Side-chain substitutions in a minibinder against a PemK/MazF family toxin

The starting design is a helical minibinder of 88 residues, modelled against a bacterial PemK/MazF family toxin from a type II toxin-antitoxin system.

Target sequence: MKRGEIWTVAGGGDVTGKPRPAVILQHDAFDGTDSVTICAFTSDATDLPLFRIAVEPSPTNGLTSVSRLMVDKITTVSRRRLGQCIGQLSRADLHRLSQCAIVFLGLASS

Starting binder sequence: SEDALAALFETEEEVTEFFARVKESAEYALKSGKKLSKKAKSLIKQFFKNLKEYEKYPKGSPQKKKVGKKVIAIAEKLLRELMLLWLQ

Predicted complex (target, then binder):
Amino acid sequence: MKRGEIWTVAGGGDVTGKPRPAVILQHDAFDGTDSVTICAFTSDATDLPLFRIAVEPSPTNGLTSVSRLMVDKITTVSRRRLGQCIGQLSRADLHRLSQCAIVFLGLASS
Amino acid sequence: SEDALAALFETEEEVTEFFARVKESAEYALKSGKKLSKKAKSLIKQFFKNLKEYEKYPKGSPQKKKVGKKVIAIAEKLLRELMLLWLQ
Repeated sequence: MKRGEIWTVAGGGDVTGKPRPAVILQHDAFDGTDSVTICAFTSDATDLPLFRIAVEPSPTNGLTSVSRLMVDKITTVSRRRLGQCIGQLSRADLHRLSQCAIVFLGLASS
Repeated sequence: SEDALAALFETEEEVTEFFARVKESAEYALKSGKKLSKKAKSLIKQFFKNLKEYEKYPKGSPQKKKVGKKVIAIAEKLLRELMLLWLQ
């Protein structure tokens, strides 16, 4: 499992319980941890600039519709909840996510 | 210590693309009809001023790198203020 890969997450879906896609955020050197830090997508179309990073579907990322990364809801889940890798976030989209996450998490100044 | 945001950039092209996205976010906020704080207005002014300075220098020059670091620091503060705008 690599940073920027998009995986299905069990039990994190909508009211029907369908799996929600999420991006792996932790550095590749930490592959093998029991818990995995992710940023999930939402299908909600609410325009929240910088908090919702819109990603167009592509064959490479495995998304089926425009989906939005929830920058303010980065979380850690058990590795057992990760189902299938469906694709990879583009380098540009991973940079957009990382830039907003660094600002939101207060990591930009030290 | 160096800004963690600056550590993301491997090339000048990535920095330039980042500045374009920050510029777009600032312009969207100005058109939004939301009330901007004095701090946000000041940071927008500083960002555009220093971005114009950054754009004057040739690609790869030491002066462009120096100004670029300054613009990154301003952009970090500006993005934080723009995020707060949408929480209100």

Binder helices 1 and 2 lie along the target's helical stretch from R91 to F104. Binder helix 4 meets both that stretch and the target loop from L48 to F51, while the binder's first residues reach the target's tail, A108 to S110. Every structure and outcome here is computed, and none comes from a binding measurement. Each mutant is made from and compared with the current lead, the best design so far, which at first is the starting design.

1. Problem: Binder A4, in helix 1, grazes target I102, L107 and A108. For predicted binding, is A4D an upgrade or a downgrade? Solution: A downgrade. D4 only brushes target S110, the binder shifts, and its Y28 loses a hydrogen bond to target D47. A carboxylate probably sits poorly beside these nonpolar residues.

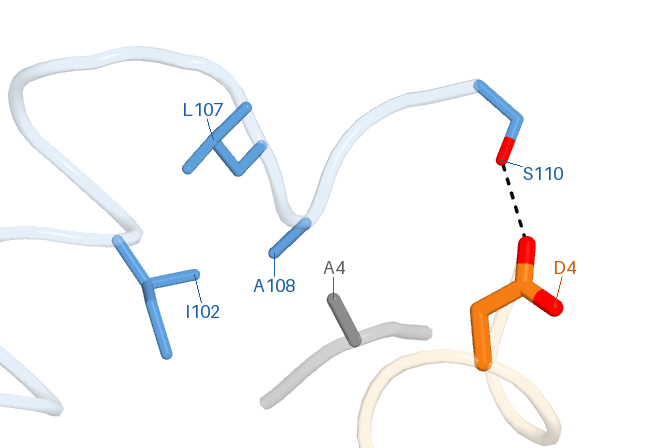
A4D beside target I102, L107, A108 and S110, with the old side chain gray, the new one orange and target residues blue. Only one of the repeated predictions is pictured each time, with dashes for its possible hydrogen bonds; a bond that most other predictions lack is treated as absent in the text.

2. Problem: Binder L8, in helix 1, rests on target S98, Q99 and I102, while binder L82, in helix 4, skims target L50. Is the mutant with L8Y and L82I predicted to outperform the current lead at binding? Solution: No, it underperforms. Y8 keeps only target I102, I82 makes no lasting contact, and polar contacts along binder helix 2 rearrange. Tyrosine may be too bulky here, though either substitution could be responsible.

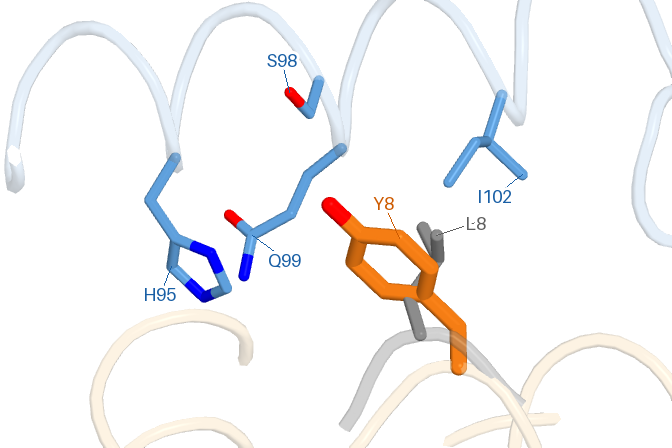
L8Y near target S98, Q99 and I102, with the old binder laid onto the new pose.

3. Problem: Binder M83, in helix 4, nestles among target L50, F51, C100, V103 and F104. What is the expected binding outcome of M83L? Solution: Probably much diminished binding. The mutant cannot be placed reliably on the target. Both side chains are nonpolar, so shape is the likely issue: slender, flexible methionine may reach where branched leucine cannot.

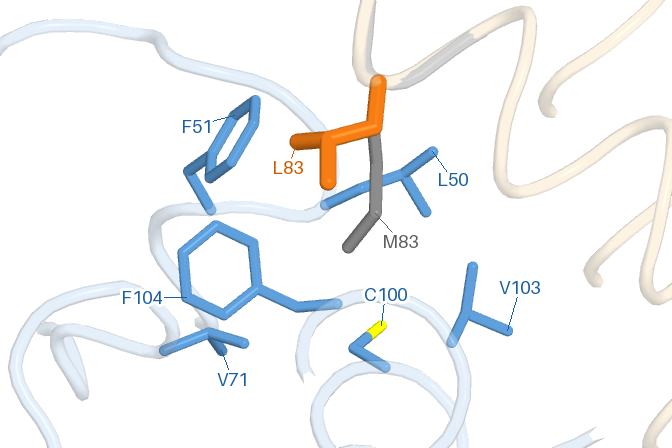
M83L laid onto the earlier pose, among target L50, F51, C100, V103 and F104.

4. Problem: Binder E14, in helix 2, forms a salt bridge with target R91 and touches H95. Binder W86, in helix 4, covers target L48 and P49. Is E14Y with W86I a predicted upgrade or downgrade for binding? Solution: A large downgrade, with no dependable bound arrangement. Losing the charge pair, the broad tryptophan ring or both could explain it.

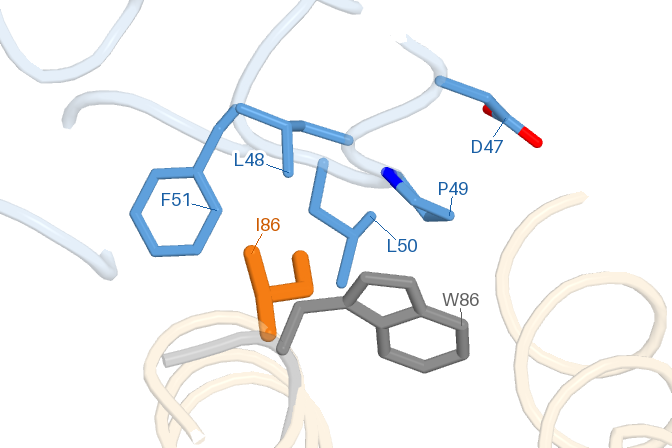
W86I laid onto the earlier pose, by the target loop from D47 to F51.

5. Problem: Binder L5, in helix 1, leans on target Q99. Should L5R outperform the current lead in computed binding? Solution: No, they perform alike, and the lead is unchanged. R5 lies against target A108 and hydrogen-bonds to its backbone, while binder L8 leaves target S98 and Q99. The gains and losses plausibly cancel.

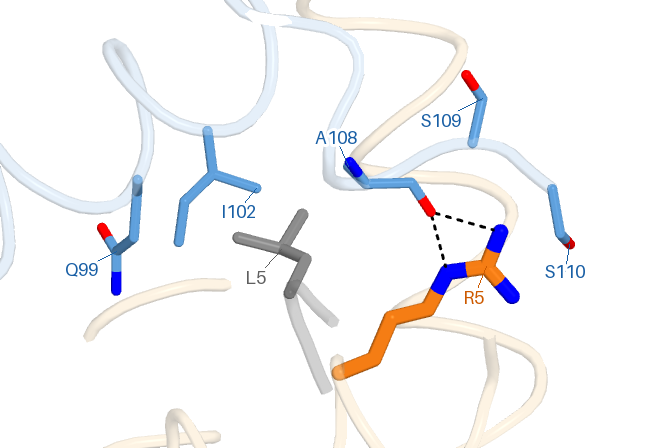
L5R with target Q99, I102 and A108.

6. Problem: In helix 2, binder E14 engages target R91 and H95, and binder F18 lies against target Q99. What binding outcome is expected from E14T with F18T? Solution: Probably diminished binding, and the binder's placement becomes uncertain. Threonine may be too short to replace either the salt bridge or the ring contact, but the two effects cannot be separated.

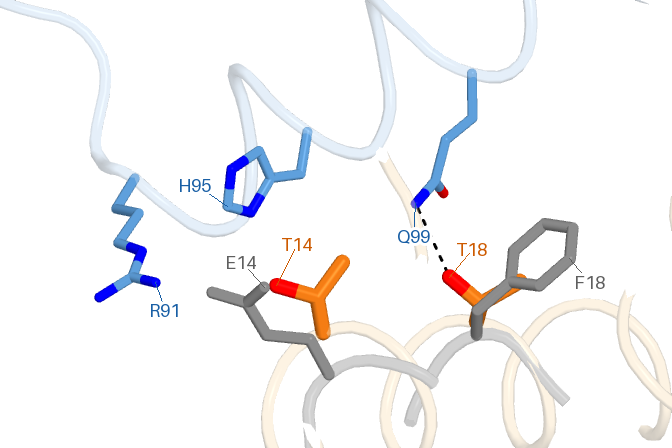
E14T and F18T with target R91, H95 and Q99.

7. Problem: Binder M83 sits in the nonpolar patch around target F51 and V103, and binder W86 covers target L48 and P49. For modelled binding, is M83V with W86L an upgrade or a downgrade? Solution: A steep downgrade, without a convincing complex. Both replacements are smaller and may leave gaps. Since changing position 83 alone is already costly, the part played by W86L is unclear.

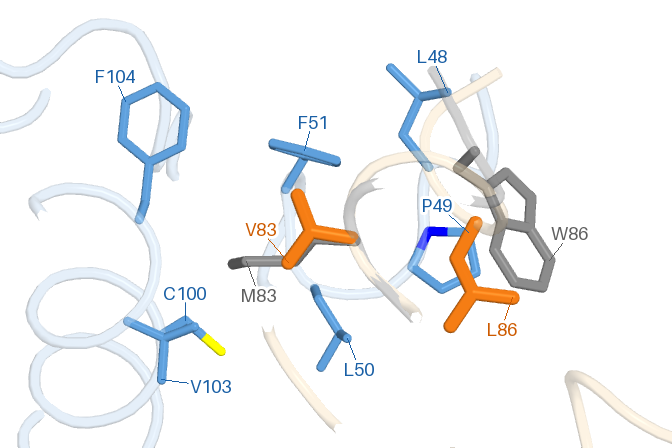
M83V and W86L laid onto the earlier pose, near target L48, P49, F51 and V103.

8. Problem: Binder R21, in helix 2, lies along target R96 and hydrogen-bonds to Q99. Is R21L expected to bind better than the current lead? Solution: No, it underperforms, and its position on the target is unresolved. Leucine cannot make that hydrogen bond and may lack the reach to compensate through packing.

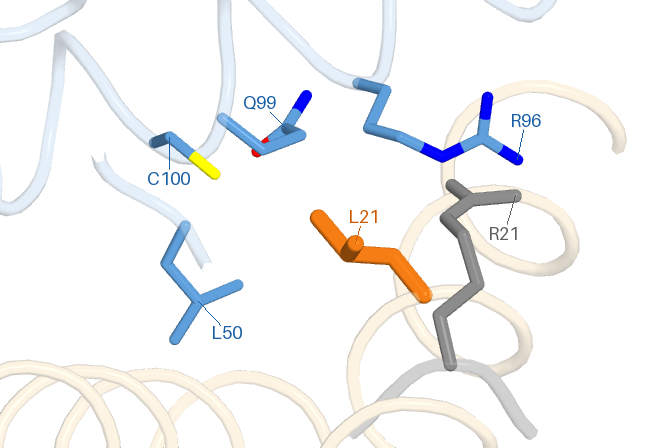
R21L with target L50, R96, Q99 and C100.

9. Problem: Binder S1, at the chain's start, hydrogen-bonds to the backbone of target S110, and binder L5 touches target Q99. What is the expected binding outcome of S1F with L5V? Solution: Probably greatly diminished binding. No trustworthy pose emerges. Phenylalanine lacks serine's hydroxyl and valine is shorter and less suited to helices than leucine, so either could unsettle this end.

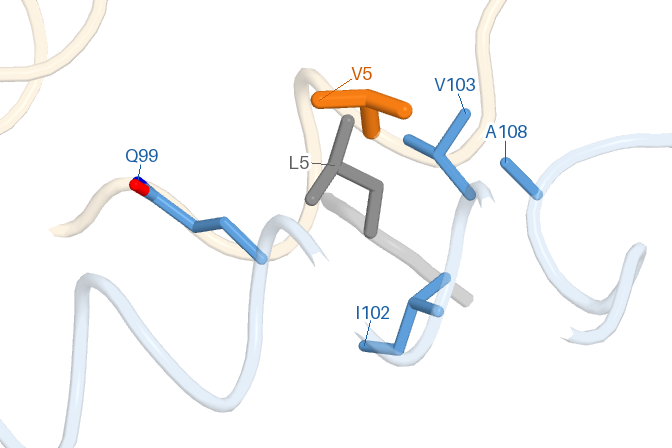
L5V with target Q99, I102, V103 and A108.

10. Problem: Binder F18 sets its ring against target Q99. Is F18Y an upgrade or a downgrade in predicted binding? Solution: An upgrade, and it becomes the current lead. Y18 stays on target Q99, binder L5 gains target I102, and binder W86 loses target L48. A hydroxyl-bearing ring may suit this polar neighbour, but no new hydrogen bond appears and the contacts do not clearly explain the gain.

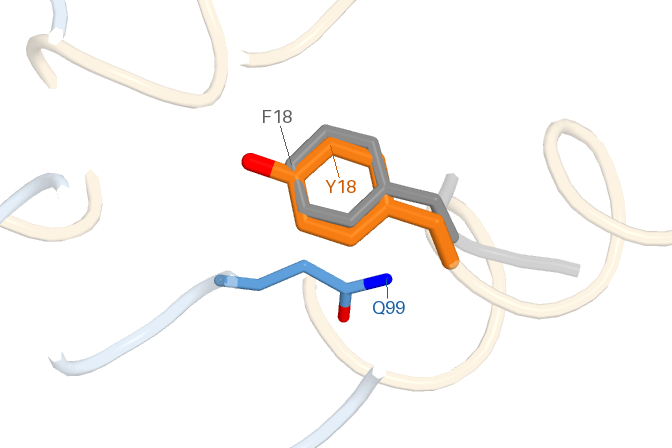
F18Y beside target Q99.

11. Problem: In helix 4, binder E76 touches target A108, and binder L87 rests on target F51. Does E76R with L87K outperform the current lead in modelled binding? Solution: No, it underperforms badly and has no reliable placement. Both substitutions bring positive charge beside nonpolar target residues, a plausible cost that cannot be assigned to either alone.

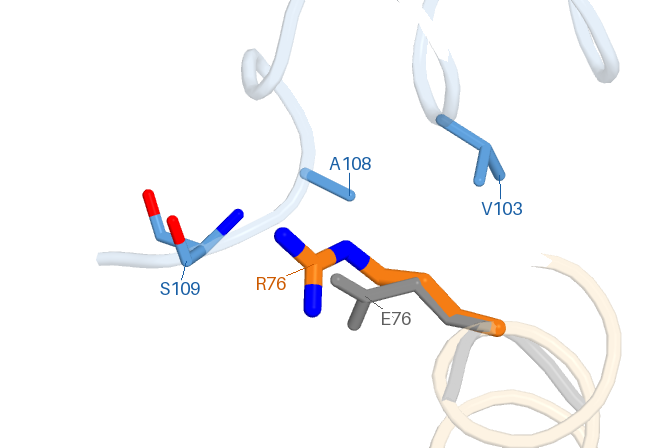
E76R laid onto the earlier pose, near target V103, A108 and S109.

12. Problem: In the current lead, binder L5 contacts target Q99, I102 and A108. What is L5E expected to do to binding? Solution: Probably diminish it sharply. E5 keeps only target A108, binder L8 leaves target S98 and Q99, and binder R21 loses its hydrogen bond to target Q99. Arginine is tolerated here in the starting design, so the trouble may be negative charge more than polarity itself.

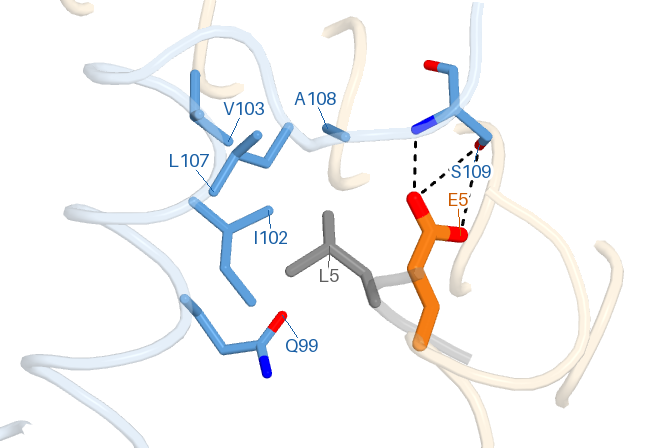
L5E with target Q99, I102, L107 and A108.

13. Problem: Binder S25, in helix 2, just reaches target L50, and binder E76 touches target A108. For computed binding, is S25E with E76F an upgrade or a downgrade? Solution: An upgrade, and both join F18Y in the current lead. E25 settles against target L50, F76 spreads over target I102, V103 and A108, and binder R80 gains target V103, although helix 1 gives up some contacts. Covering nonpolar surface with a ring is a plausible benefit, but neither substitution is tested alone.

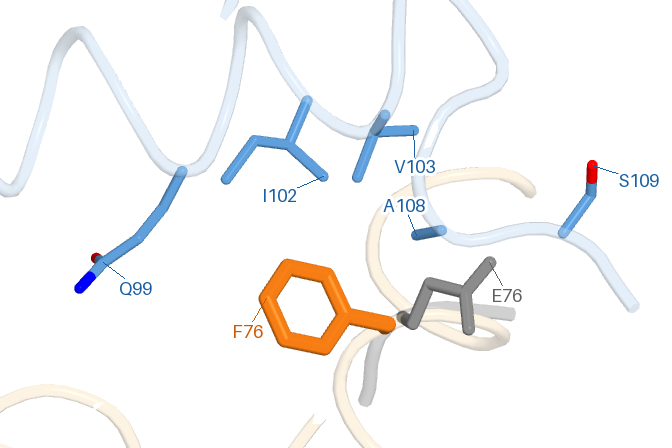
E76F with target Q99, I102, V103 and A108.

14. Problem: Binder R21 still lies along target R96 and hydrogen-bonds to Q99. Is R21F predicted to outperform the current lead at binding? Solution: Yes, it outperforms and is carried forward. F21 contacts target L50, R96 and C100. Binder L79 gains target Q99, binder M83 gains target C100, and the salt bridge to target R91 passes from binder E10 to E17. A broad, flat ring seems to span the target's loop and helix in a way leucine may not.

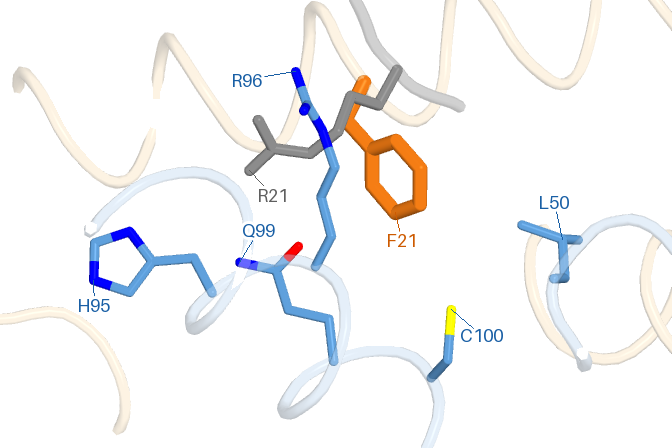
R21F with target L50, R96, Q99 and C100.

15. Problem: Binder E14 now touches only target H95, and binder L87 remains on target F51. What is the expected binding outcome of E14I with L87N? Solution: Probably far weaker binding, with no well-defined complex. Polar asparagine may be a poor partner for target F51, and branched isoleucine may fit badly beside target H95. Either could account for the drop.

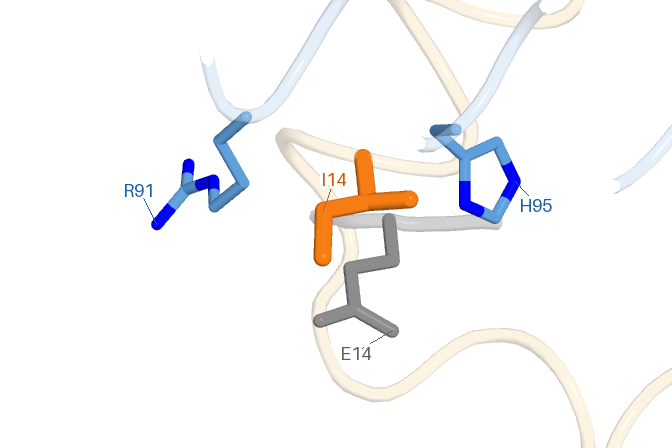
E14I with target R91 and H95.

16. Problem: Binder L82 makes only glancing contact with target L50. Is L82K a predicted upgrade or downgrade for binding? Solution: A large downgrade. K82 makes fuller contact with target L50, yet binder L79 loses target Q99 and C100. A charge beside nonpolar surface may disturb how helix 4 sits, so an added contact need not be a gain.

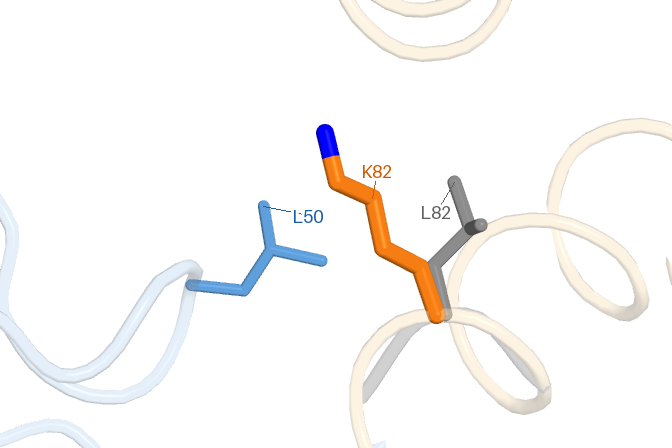
L82K beside target L50.

17. Problem: Binder F21 spans target L50, R96 and C100. Does F21S outperform the current lead in predicted binding? Solution: No, it underperforms by a wide margin. S21 has no persistent contact with the target, and binder M83 loses target C100. Serine presumably leaves the ring's space empty, which agrees with the other results favoring a large side chain here.

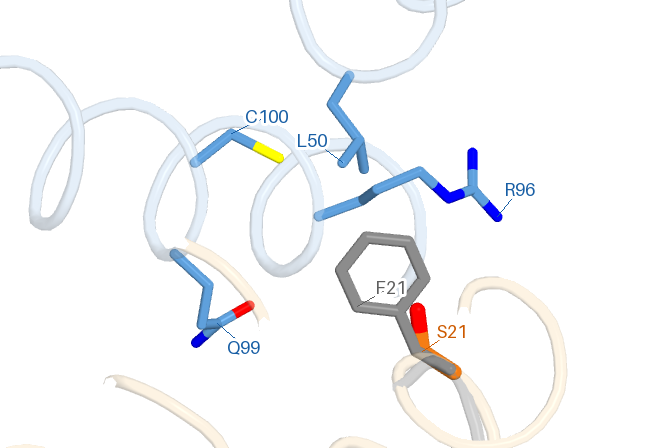
F21S with target L50, R96, Q99 and C100.

18. Problem: Binder E17, in helix 2, forms a salt bridge with target R91. What binding outcome is expected from E17D? Solution: Probably unchanged binding, so the current lead keeps E17. The shorter aspartate no longer holds a contact with the target. The bridge apparently adds little, as is common where water competes for charged groups.

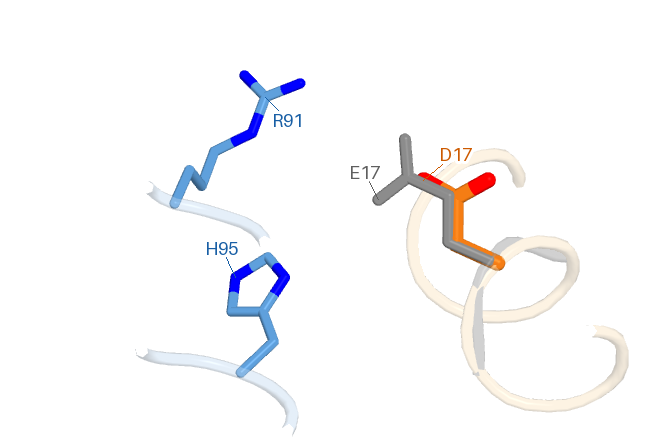
E17D with target R91 and H95.

19. Problem: Binder F9, in the loop after helix 1, lightly touches target Q99. For predicted binding, is F9N an upgrade or a downgrade? Solution: A downgrade. N9 hydrogen-bonds to target H95 and Q99, and binder L8 and Y28 gain contacts, but binder E14 leaves target H95 and binder L79 leaves target Q99 and C100. The new interactions seem not to repay the lost packing.

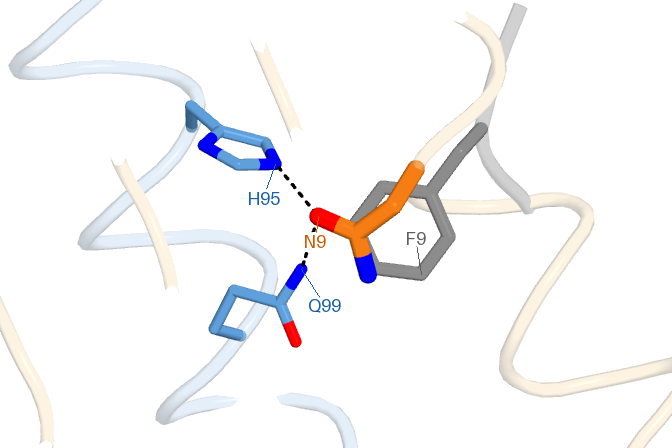
F9N with target H95 and Q99.

The best design overall is mutant 14, which carries F18Y, R21F, S25E and E76F. It is predicted to bind far better than the starting design, and its interface is modelled with confidence.

Final binder sequence: SEDALAALFETEEEVTEYFAFVKEEAEYALKSGKKLSKKAKSLIKQFFKNLKEYEKYPKGSPQKKKVGKKVIAIAFKLLRELMLLWLQ

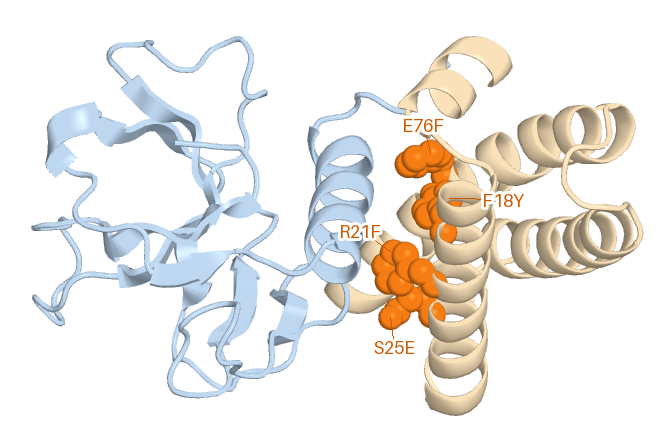
The whole final complex, with the target pale blue, the binder pale orange and the side chains that differ from the start as orange spheres.

The predictions favor a binder that covers the mostly nonpolar surface formed by target L50, F51, C100, I102 and V103 with large, well-fitted side chains. On binder helix 2, that means phenylalanine at 21, reaching target L50, R96 and C100, and tyrosine at 18 against target Q99. On binder helix 4, it means flexible methionine at 83, with L79 packed alongside. Binder F76 and E25 are favored as a pair. Binder W86 and L87 cover target P49 and F51 and appear worth keeping bulky and nonpolar, though they are changed only in double mutants.

The predictions disfavor leucine or serine at binder position 21, leucine at 83, negative charge at 4 or 5, lysine at 82 and asparagine at 9. The salt bridge from binder E17 to target R91 appears dispensable, and new hydrogen bonds bring no predicted advantage in the mutants that give up packing elsewhere.